**Reading a nanobody interface on a hemerythrin-like domain, one substitution at a time**

Our target today is a hemerythrin-like domain-containing protein from an unclassified Microbulbifer, and the chain we show may be only one domain of it. Hemerythrin-like domains are typically small bundles of helices, and many bind iron.

The site lies mostly on helices. One stretch runs from Asp4 to Lys15, the other from Pro33 to Ala44, with Met1 and Met48 in loops at the edge. It is a mixed surface: Ile11, Ile12, Phe34 and Leu41 are greasy, Ser7, Gln8, Asn36 and Ser37 are polar, and Asp4, Lys15 and Glu40 carry charge.

The binder is a nanobody, a single antibody domain that reaches its target mainly through three loops, CDR1 to CDR3. Nobody has measured binding here: every structure and every outcome comes from a computational model. Both chains are numbered sequentially as shown, not by an antibody scheme.

Target sequence: MDQDIKSQLRIIFRKSEEVFGAENSLGTPDLLPFCNSILELYKAASDMHMEFEEAFIEDFDIHKECTWELAQVCMYHLRLPKYKTHLEKRLKEARSAPDWRAIPVIEHILNAYEDPWKDKEMFYDTNS

Starting nanobody: EVQLVESGGGLVQAGGSLRLSCVASGINVRESLMAWYRQPPGNERDWVATIDEDEIFYADSVKGRFTVSRDNAKNTLYLQMNSLEPEDTATYYCWDLLTSIWGQGTLVTVSS

This is the structural model for those sequences.
Amino acid sequence: MDQDIKSQLRIIFRKSEEVFGAENSLGTPDLLPFCNSILELYKAASDMHMEFEEAFIEDFDIHKECTWELAQVCMYHLRLPKYKTHLEKRLKEARSAPDWRAIPVIEHILNAYEDPWKDKEMFYDTNS
Amino acid sequence: EVQLVESGGGLVQAGGSLRLSCVASGINVRESLMAWYRQPPGNERDWVATIDEDEIFYADSVKGRFTVSRDNAKNTLYLQMNSLEPEDTATYYCWDLLTSIWGQGTLVTVSS
Repeated sequence: MDQDIKSQLRIIFRKSEEVFGAENSLGTPDLLPFCNSILELYKAASDMHMEFEEAFIEDFDIHKECTWELAQVCMYHLRLPKYKTHLEKRLKEARSAPDWRAIPVIEHILNAYEDPWKDKEMFYDTNS
Repeated sequence: EVQLVESGGGLVQAGGSLRLSCVASGINVRESLMAWYRQPPGNERDWVATIDEDEIFYADSVKGRFTVSRDNAKNTLYLQMNSLEPEDTATYYCWDLLTSIWGQGTLVTVSS
């Protein structure tokens, strides 16, 4: 069961990156269906929330299949606490190295936990 | 309007086989990211399989027994279920991940 949910999430991560990176992509709005699917899975698997935490953490550290844009909009809704703590640790490490490529990626994802979320309108256009 | 309609469920004895159908309208099954889920009585929905173009992924509990296929001309997704066990008893749903549309479900009962 836990390996099944992680496998399903990795399928979604890989497909979302493929769609988001396509020449005909509309940008961040193209990620909303994938976010919605992840939210539906989270709701449907209420006893597996730790596995969601682990999948996002493992993706950040190992698989690199989830774009930070998808992670960001997912965390706006899910606000996974262990993922947040993990990213805060990785941010301290990145600043110490320094790892100039990692810092803005982590900061963008962590901003989704803030109220207001600075990048919300990139995903949820209020005019249409 | 996207609509998914499952059929083919029923009562079958352990060791038997069934083929479920999911007829789609409003989307093209050839180009969709689609999945089969099942909900055992009194439990949450479990992932069964996902099809993405030419790639098919199975949950470990059904691998080797269940096969997903599609007929693009009929815009239909299939789930062939072999070597059925009582624990396969569930309502089976198809789901289009990109639109987040679920079908109404079809009940499969496997008796011992």

In the starting model, the binder's Leu33 (CDR1) and Asp52 (CDR2) meet the target's Lys15, Trp95 (CDR3) covers Ser37, Glu40 and Leu41, and Leu97 and Leu98 (CDR3) reach Ile12, Ser37 and Phe34. Each design below is compared with the parent, the best design up to that point.

1. The first design carries p.Leu33Met, in CDR1. It is expected to be a weaker binder, so the parent stays. Leu33 packs against the target's Lys15; with Met33 the model settles on no clear placement. Both side chains are greasy and similar in size, so perhaps the more flexible methionine fits less well, but the contacts cannot confirm it.

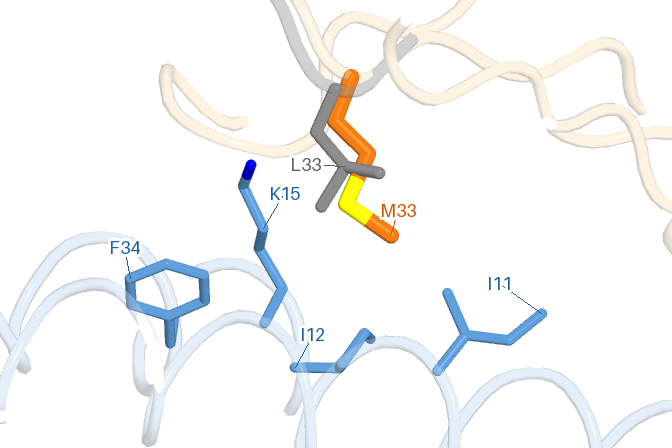
Close-up of p.Leu33Met with target residues Ile11, Ile12, Lys15 and Phe34; the old side chain is gray, the new one orange and the target blue. Throughout, dashed lines are the polar contacts of just the one model drawn; a bond that most other predictions lack is treated as absent in the text.

2. Next comes p.Leu98Arg, in CDR3. Predicted binding is weaker, and the parent is kept. Leu98 rests on the target's Phe34, while Arg98 finds no dependable position. A likely reason is that a charged side chain is a poor replacement for a greasy one against Phe34.

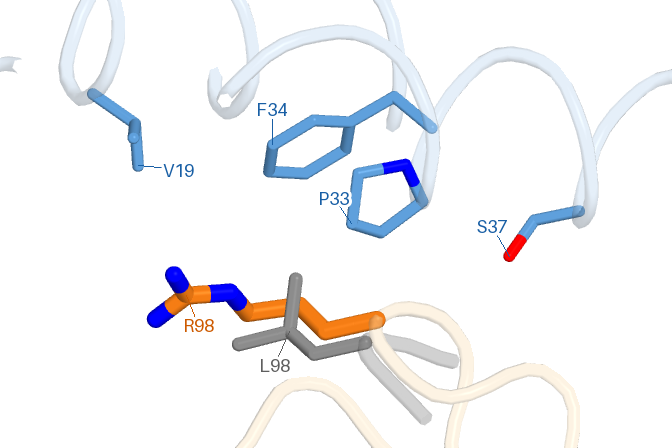
Close-up of p.Leu98Arg with target residues Val19, Pro33, Phe34 and Ser37.

3. This design has p.Asp52Tyr, in CDR2. Predicted binding is much stronger, and it becomes the new parent. Asp52 holds a salt bridge to the target's Lys15; Tyr52 gives that up and lies on Ile11 instead. The whole pose shifts, taking Leu33 from Lys15 to Ile11 and Ile12 and bringing Tyr37 onto Ala44. The large aromatic ring probably suits greasy Ile11 better than a small acid does, enough to outweigh the lost charge pair.

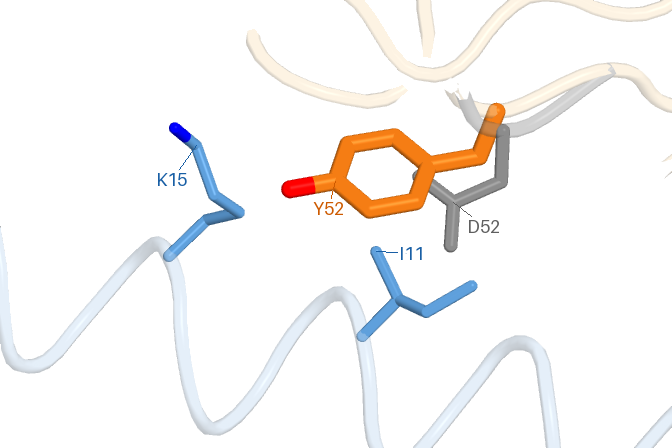
Close-up of p.Asp52Tyr, the old binder laid onto the new pose, with target residues Ile11 and Lys15.

4. Position 52 comes up again, now as p.Tyr52Ile. This design is expected to be a weaker binder than its parent, which remains in place. Ile52 still touches the target's Ile11, but the pose shifts and Leu33 slides off Ile11 and Ile12, back to Lys15. Greasiness alone, it seems, does not replace the larger aromatic side chain.

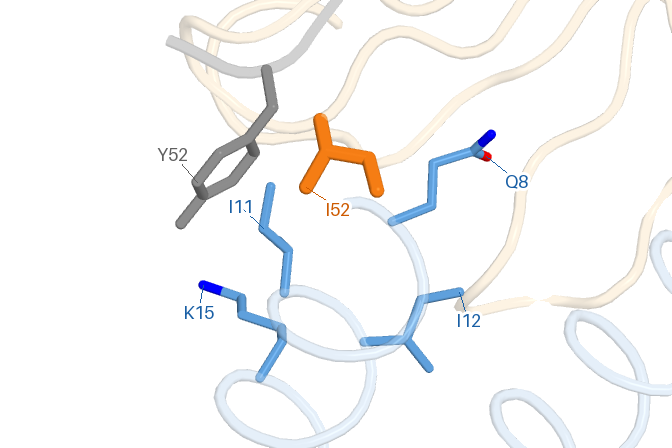
Close-up of p.Tyr52Ile with target residues Gln8, Ile11, Ile12 and Lys15.

5. Back in CDR1, we have p.Leu33Ile. Predicted binding is far weaker, and the parent stands. Leu33 now sits on the target's Ile11 and Ile12; Ile33 has no reliable placement there. The two side chains have the same atoms but branch differently, so shape is the probable culprit.

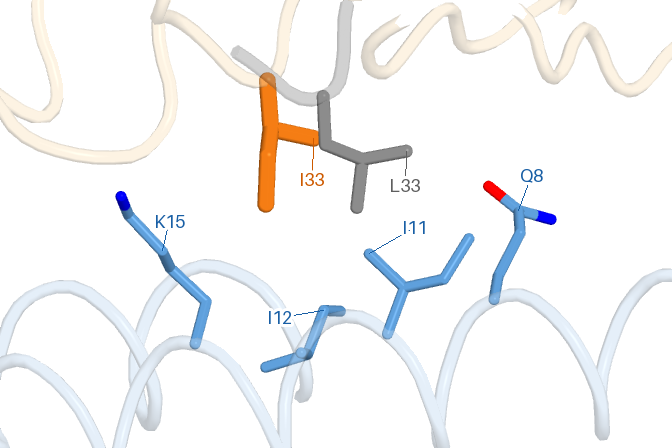
Close-up of p.Leu33Ile with target residues Gln8, Ile11, Ile12 and Lys15.

6. The substitution here is p.Thr50Pro, at the start of CDR2. The design is expected to be a much weaker binder and is dropped. Thr50 hydrogen-bonds to the target's Gln8 and packs on it, whereas Pro50 only grazes that residue. Tyr52 picks up a hydrogen bond to Gln8, but Leu33 leaves Ile11 and Ile12 for Lys15. Proline has no hydroxyl to offer Gln8, which may be part of the cost.

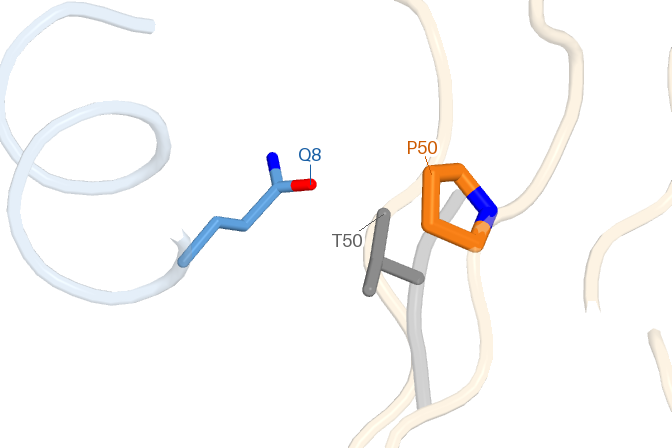
Close-up of p.Thr50Pro with target residue Gln8.

7. Now p.Phe57Tyr, further along CDR2. Predicted binding is stronger, and this design is the new parent. The contacts do not explain why: Phe57 packs on the target's Asp4 and Ser7, while Tyr57 shows no steady contact in this comparison. Nearby, Tyr37 gains a hydrogen bond to Gln3 and Trp47 moves from Asp4 to Asp2 and Gln3, but Thr50 loses its hydrogen bond to Gln8. One cautious thought is that tyrosine's hydroxyl is more at ease in such polar surroundings.

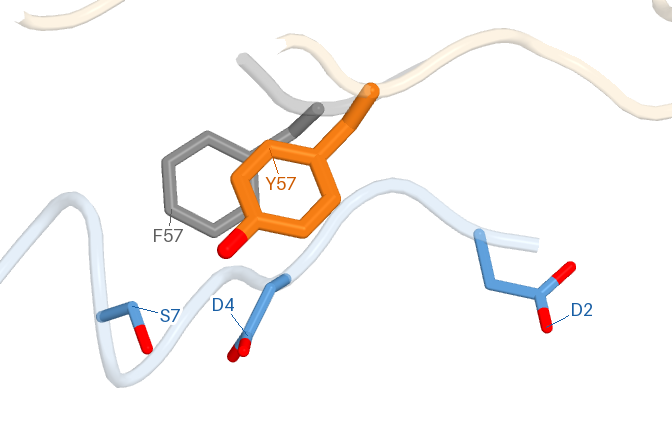
Close-up of p.Phe57Tyr with target residues Asp2, Asp4 and Ser7.

8. Three substitutions arrive together: p.Leu33Ile, p.Thr50Asp and p.Trp95Tyr. The combination is expected to be a far weaker binder, and the parent is unchanged. In the parent, Leu33 covers the target's Gln8, Ile11 and Ile12, Thr50 packs on Gln8, and Trp95 spans Ser37, Glu40 and Leu41. None of the replacements is placed with confidence. Ile33 already looks harmful by itself; the shares of Asp50 and Tyr95 cannot be separated.

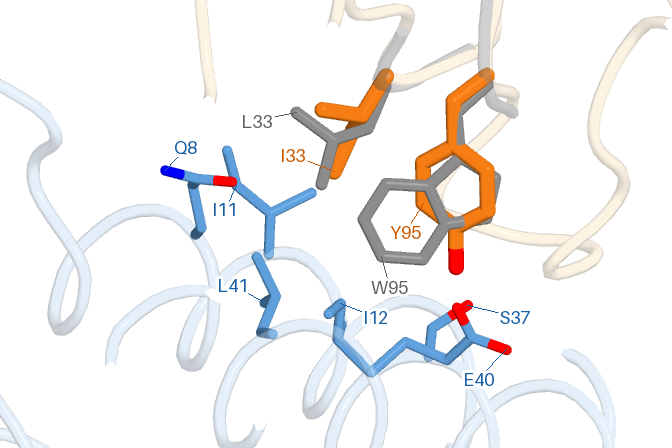
Close-up of p.Leu33Ile and p.Trp95Tyr, the variant laid onto the earlier design's pose, with target residues Gln8, Ile11, Ile12, Ser37, Glu40 and Leu41.

9. Another trio: p.Tyr52Phe in CDR2, with p.Thr99Ile and p.Ser100Leu in CDR3. Predicted binding is much weaker, so the parent carries on. Tyr52 packs on the target's Ile11 and Lys15, Ser100 packs on Pro33, and Thr99 just grazes Pro33. After the change, none of the three has a trustworthy position. The design adds greasy bulk in CDR3 and removes a hydroxyl in CDR2, and nothing here tells us which matters.

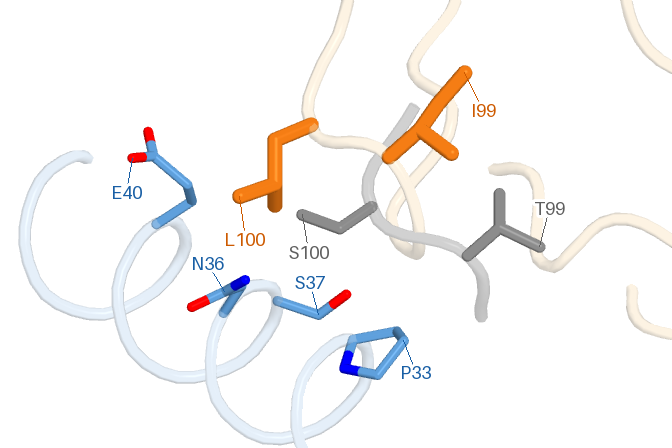
Close-up of p.Ser100Leu and p.Thr99Ile with target residues Pro33, Asn36, Ser37 and Glu40.

10. In CDR2 again, p.Ile56Thr. This design is expected to be a far weaker binder, and the parent holds. Yet neither Ile56 nor Thr56 makes steady contact with the target. What disappears is elsewhere: Tyr37's hydrogen bond to Gln3, and Trp47's packing on Asp2 and Gln3. Ile56 may support the loop from within, but the contacts do not show that.

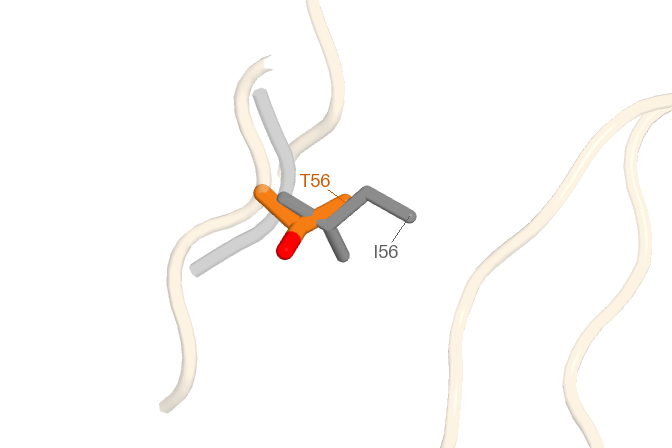
Close-up of p.Ile56Thr, with no target residue near enough to be drawn.

11. This one combines p.Tyr58Ser in CDR2 with p.Trp95His and p.Ser100Asn in CDR3. Predicted binding is stronger, and the trio becomes the parent. Tyr58 skims the target's Met1 and Asp2; Ser58 skims Asp4. His95 keeps Ser37 but releases Glu40 and Leu41, and Asn100 keeps Pro33 while adding Asn36. Meanwhile, Tyr37 and Trp47 pack on Leu41, and Trp47 gains a backbone-to-backbone hydrogen bond with Ala44. Framework contacts may fill the space the tryptophan gives up, but the credit cannot be divided here.

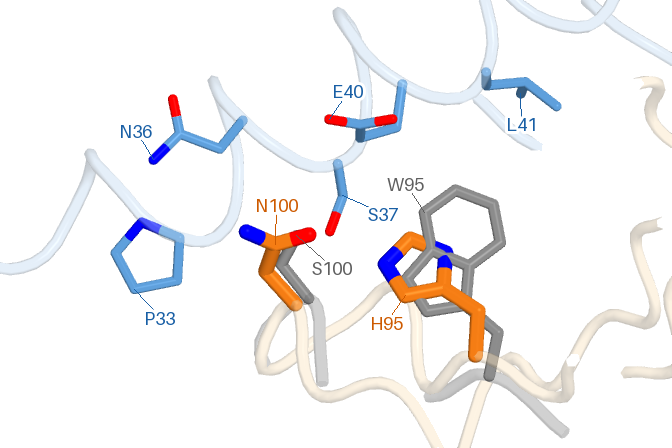
Close-up of p.Ser100Asn and p.Trp95His with target residues Pro33, Asn36, Ser37, Glu40 and Leu41.

12. We return to CDR3 with p.Leu98Asp. Predicted binding is far weaker, leaving the parent as it was. Leu98 now packs on the target's Ile12, Lys15 and Phe34, and Asp98 has no settled place. Even with Lys15 close by to offer an opposite charge, an acid seems a poor match for greasy Ile12 and Phe34.

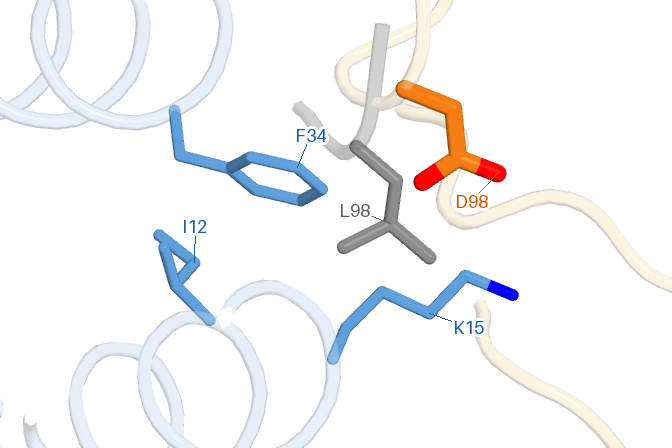
Close-up of p.Leu98Asp with target residues Ile12, Lys15 and Phe34.

13. One position earlier sits p.Leu97Ile. The design is expected to be a weaker binder, and the parent stays. The listed contacts are identical: both side chains pack on the target's Ile12 and Ser37, and both residues make a backbone hydrogen bond to Ser37. The contacts therefore offer no explanation, though the different branching may fit less snugly.

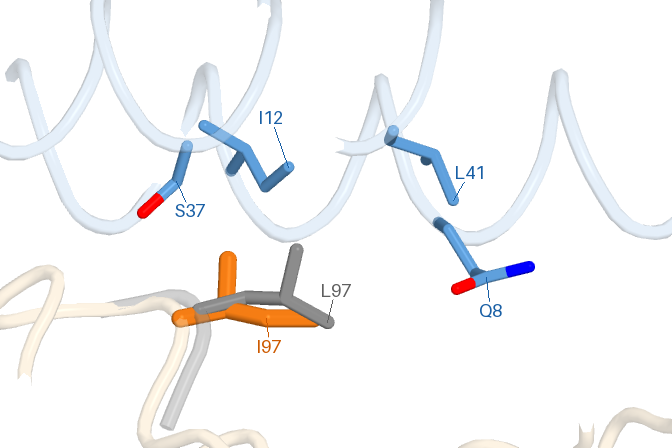
Close-up of p.Leu97Ile with target residues Gln8, Ile12, Ser37 and Leu41.

14. Position 57 is revisited with p.Tyr57Ile. Predicted binding is much weaker, and the parent keeps its place. Tyr57 now packs on the target's Asp4, Ser7 and Gln8; Ile57 retains Asp4 and Gln8 but loses Ser7. A greasy side chain with neither ring nor hydroxyl is probably a poor partner for these polar residues.

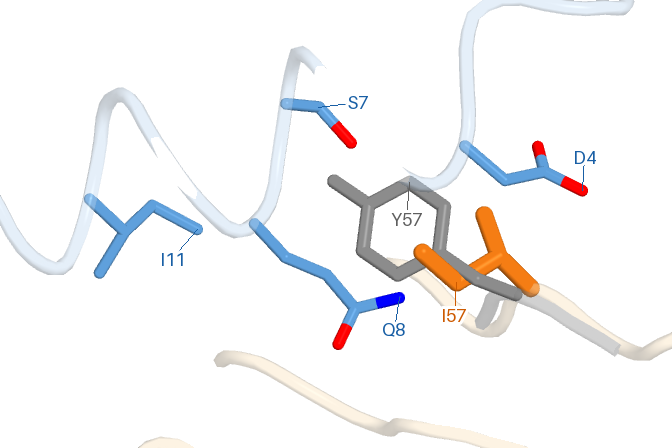
Close-up of p.Tyr57Ile with target residues Asp4, Ser7, Gln8 and Ile11.

15. Here is p.Thr50Lys, again at the start of CDR2. It is expected to be a far weaker binder, and we keep the parent. Thr50 both hydrogen-bonds to and packs on the target's Gln8; Lys50 cannot be placed with confidence. A long, charged side chain is likely too much where a small polar one fits.

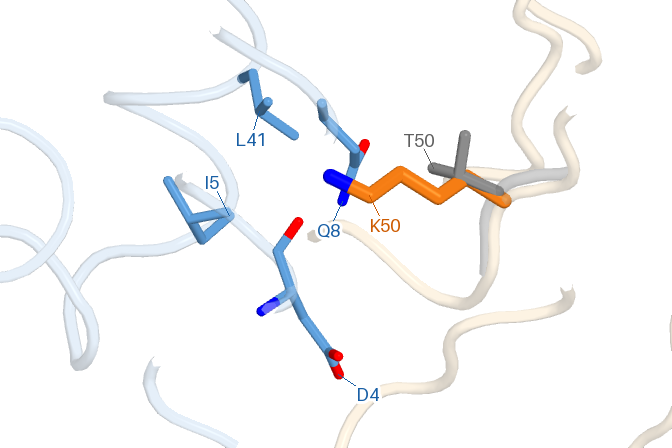
Close-up of p.Thr50Lys, the variant laid onto the earlier design's pose, with target residues Asp4, Ile5, Gln8 and Leu41.

16. Three more together: p.Ser58Thr in CDR2, p.Leu97Phe and p.Leu98Lys in CDR3. Predicted binding is far weaker, and the parent is retained. Ser58 only skims the target's Asp4, but Leu97 packs on Ile12 and Ser37, and Leu98 on Ile12, Lys15 and Phe34. All three replacements lack a clear position. Lys98 would bring a positive charge towards Lys15, a plausible problem, though the trio does not isolate it.

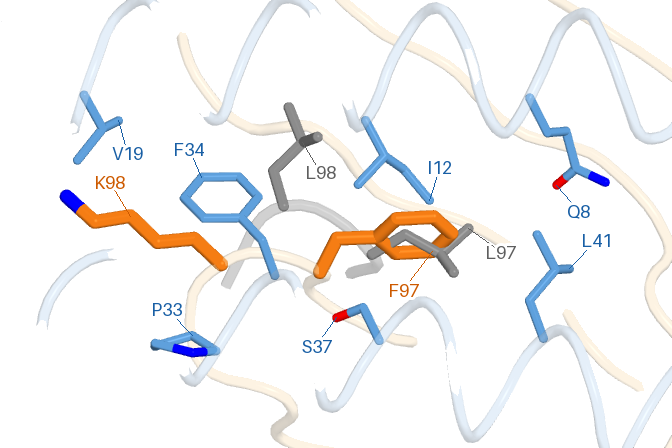
Close-up of p.Leu97Phe and p.Leu98Lys with target residues Gln8, Ile12, Val19, Pro33, Phe34, Ser37 and Leu41.

17. A single change in CDR3, p.Asn100Ser. Predicted binding is essentially unchanged, so the parent is not replaced. Asn100 packs on the target's Pro33 and Asn36; Ser100 keeps only Pro33, and His95 loses its contact with Ser37. Either small polar side chain appears acceptable, which suggests that Asn100 adds little to the trio it came with.

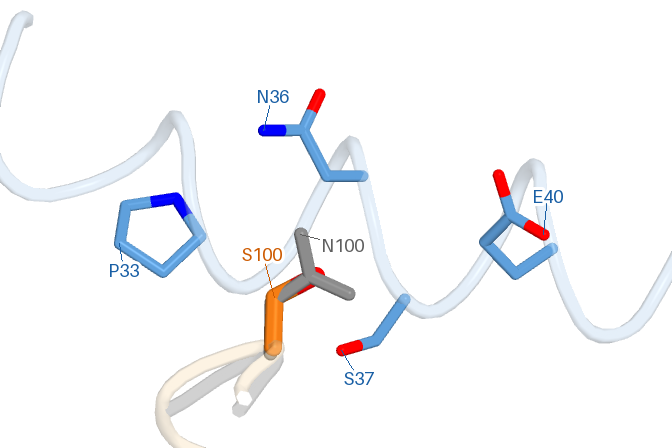
Close-up of p.Asn100Ser with target residues Pro33, Asn36, Ser37 and Glu40.

18. Position 52 once more, as p.Tyr52Val. The design is expected to be a much weaker binder, and the parent remains. Tyr52 packs on the target's Ile11 and Lys15, while Val52 scarcely reaches Ile11. Contacts also fade elsewhere, including Leu97's packing on Ser37. Valine is probably too small for the job.

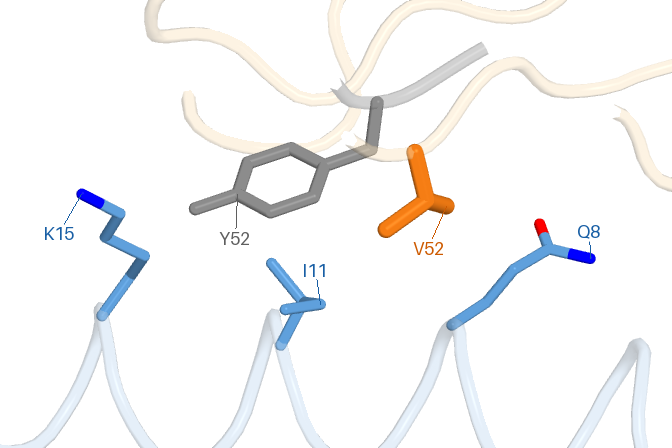
Close-up of p.Tyr52Val with target residues Gln8, Ile11 and Lys15.

19. Finally, p.Leu33Phe, p.Tyr52Asp and p.Tyr57Phe are combined. Predicted binding is far weaker, and the parent survives. On paper the contacts look generous: Phe33 spreads over the target's Gln8, Ile11, Ile12 and Lys15, Asp52 forms a salt bridge with Lys15, and Phe57 adds Ile11. Only Asn100's packing on Pro33 is lost. The contacts do not explain the drop, nor can we assign it to one substitution.

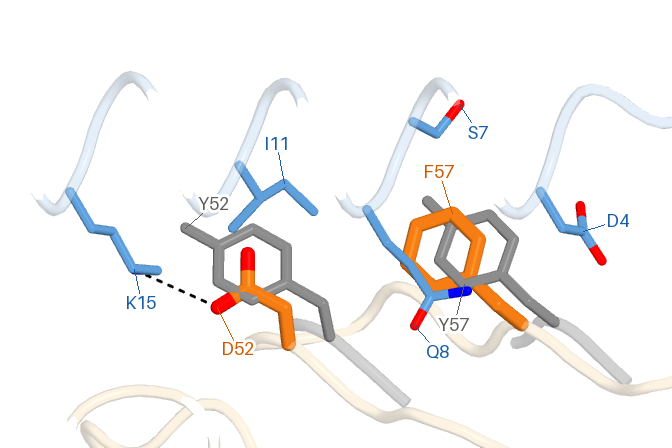
Close-up of p.Tyr57Phe and p.Tyr52Asp with target residues Asp4, Ser7, Gln8, Ile11 and Lys15.

The overall best is therefore the parent set by design 11. It carries p.Asp52Tyr, p.Phe57Tyr, p.Tyr58Ser, p.Trp95His and p.Ser100Asn, and is expected to be a much stronger binder than the starting nanobody.

Final nanobody: EVQLVESGGGLVQAGGSLRLSCVASGINVRESLMAWYRQPPGNERDWVATIYEDEIYSADSVKGRFTVSRDNAKNTLYLQMNSLEPEDTATYYCHDLLTNIWGQGTLVTVSS

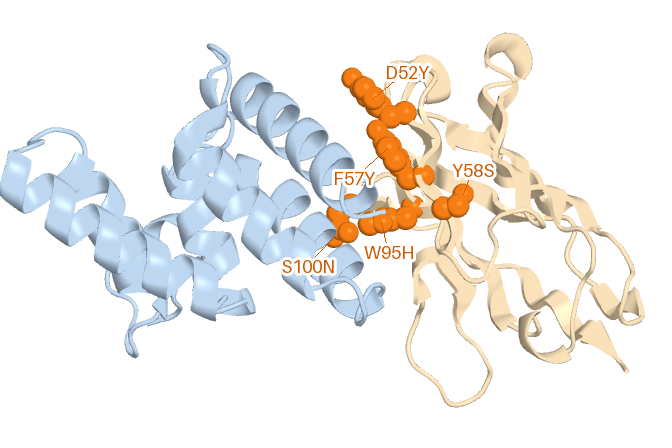
The whole final complex, target pale blue and binder pale orange, with side chains that differ from the start as orange spheres.

So what does this target want from a binder? The predictions favor a greasy core with polar edges. At its center, facing Ile11, Ile12, Lys15 and Phe34, they favor leucine at binder positions 33, 97 and 98. Even close greasy relatives do worse at 33 and 97, and charge at 98 is best avoided.

In CDR2, position 52 wants tyrosine, over Ile11 and Lys15. Isoleucine and valine fall short, and the losing combinations with phenylalanine or aspartate give no reason to prefer either. Position 50 wants threonine, small and able to hydrogen-bond with Gln8; proline and lysine are poor choices. Position 57 favors tyrosine beside Asp4, Ser7 and Gln8. Isoleucine at 56 is worth keeping, although it touches nothing steadily.

At the CDR3 edge, near Pro33, Asn36 and Ser37, position 100 accepts asparagine or serine. Histidine at 95 and serine at 58 belong to a favorable trio, but their separate effects remain open. The framework helps too, through Tyr37 and Trp47 on Leu41 and Ala44, and a salt bridge from Lys63 to Asp4, though none of these was varied.

The last lesson is about reading interfaces: a salt bridge to Lys15 or a fuller set of contacts does not by itself predict a better design.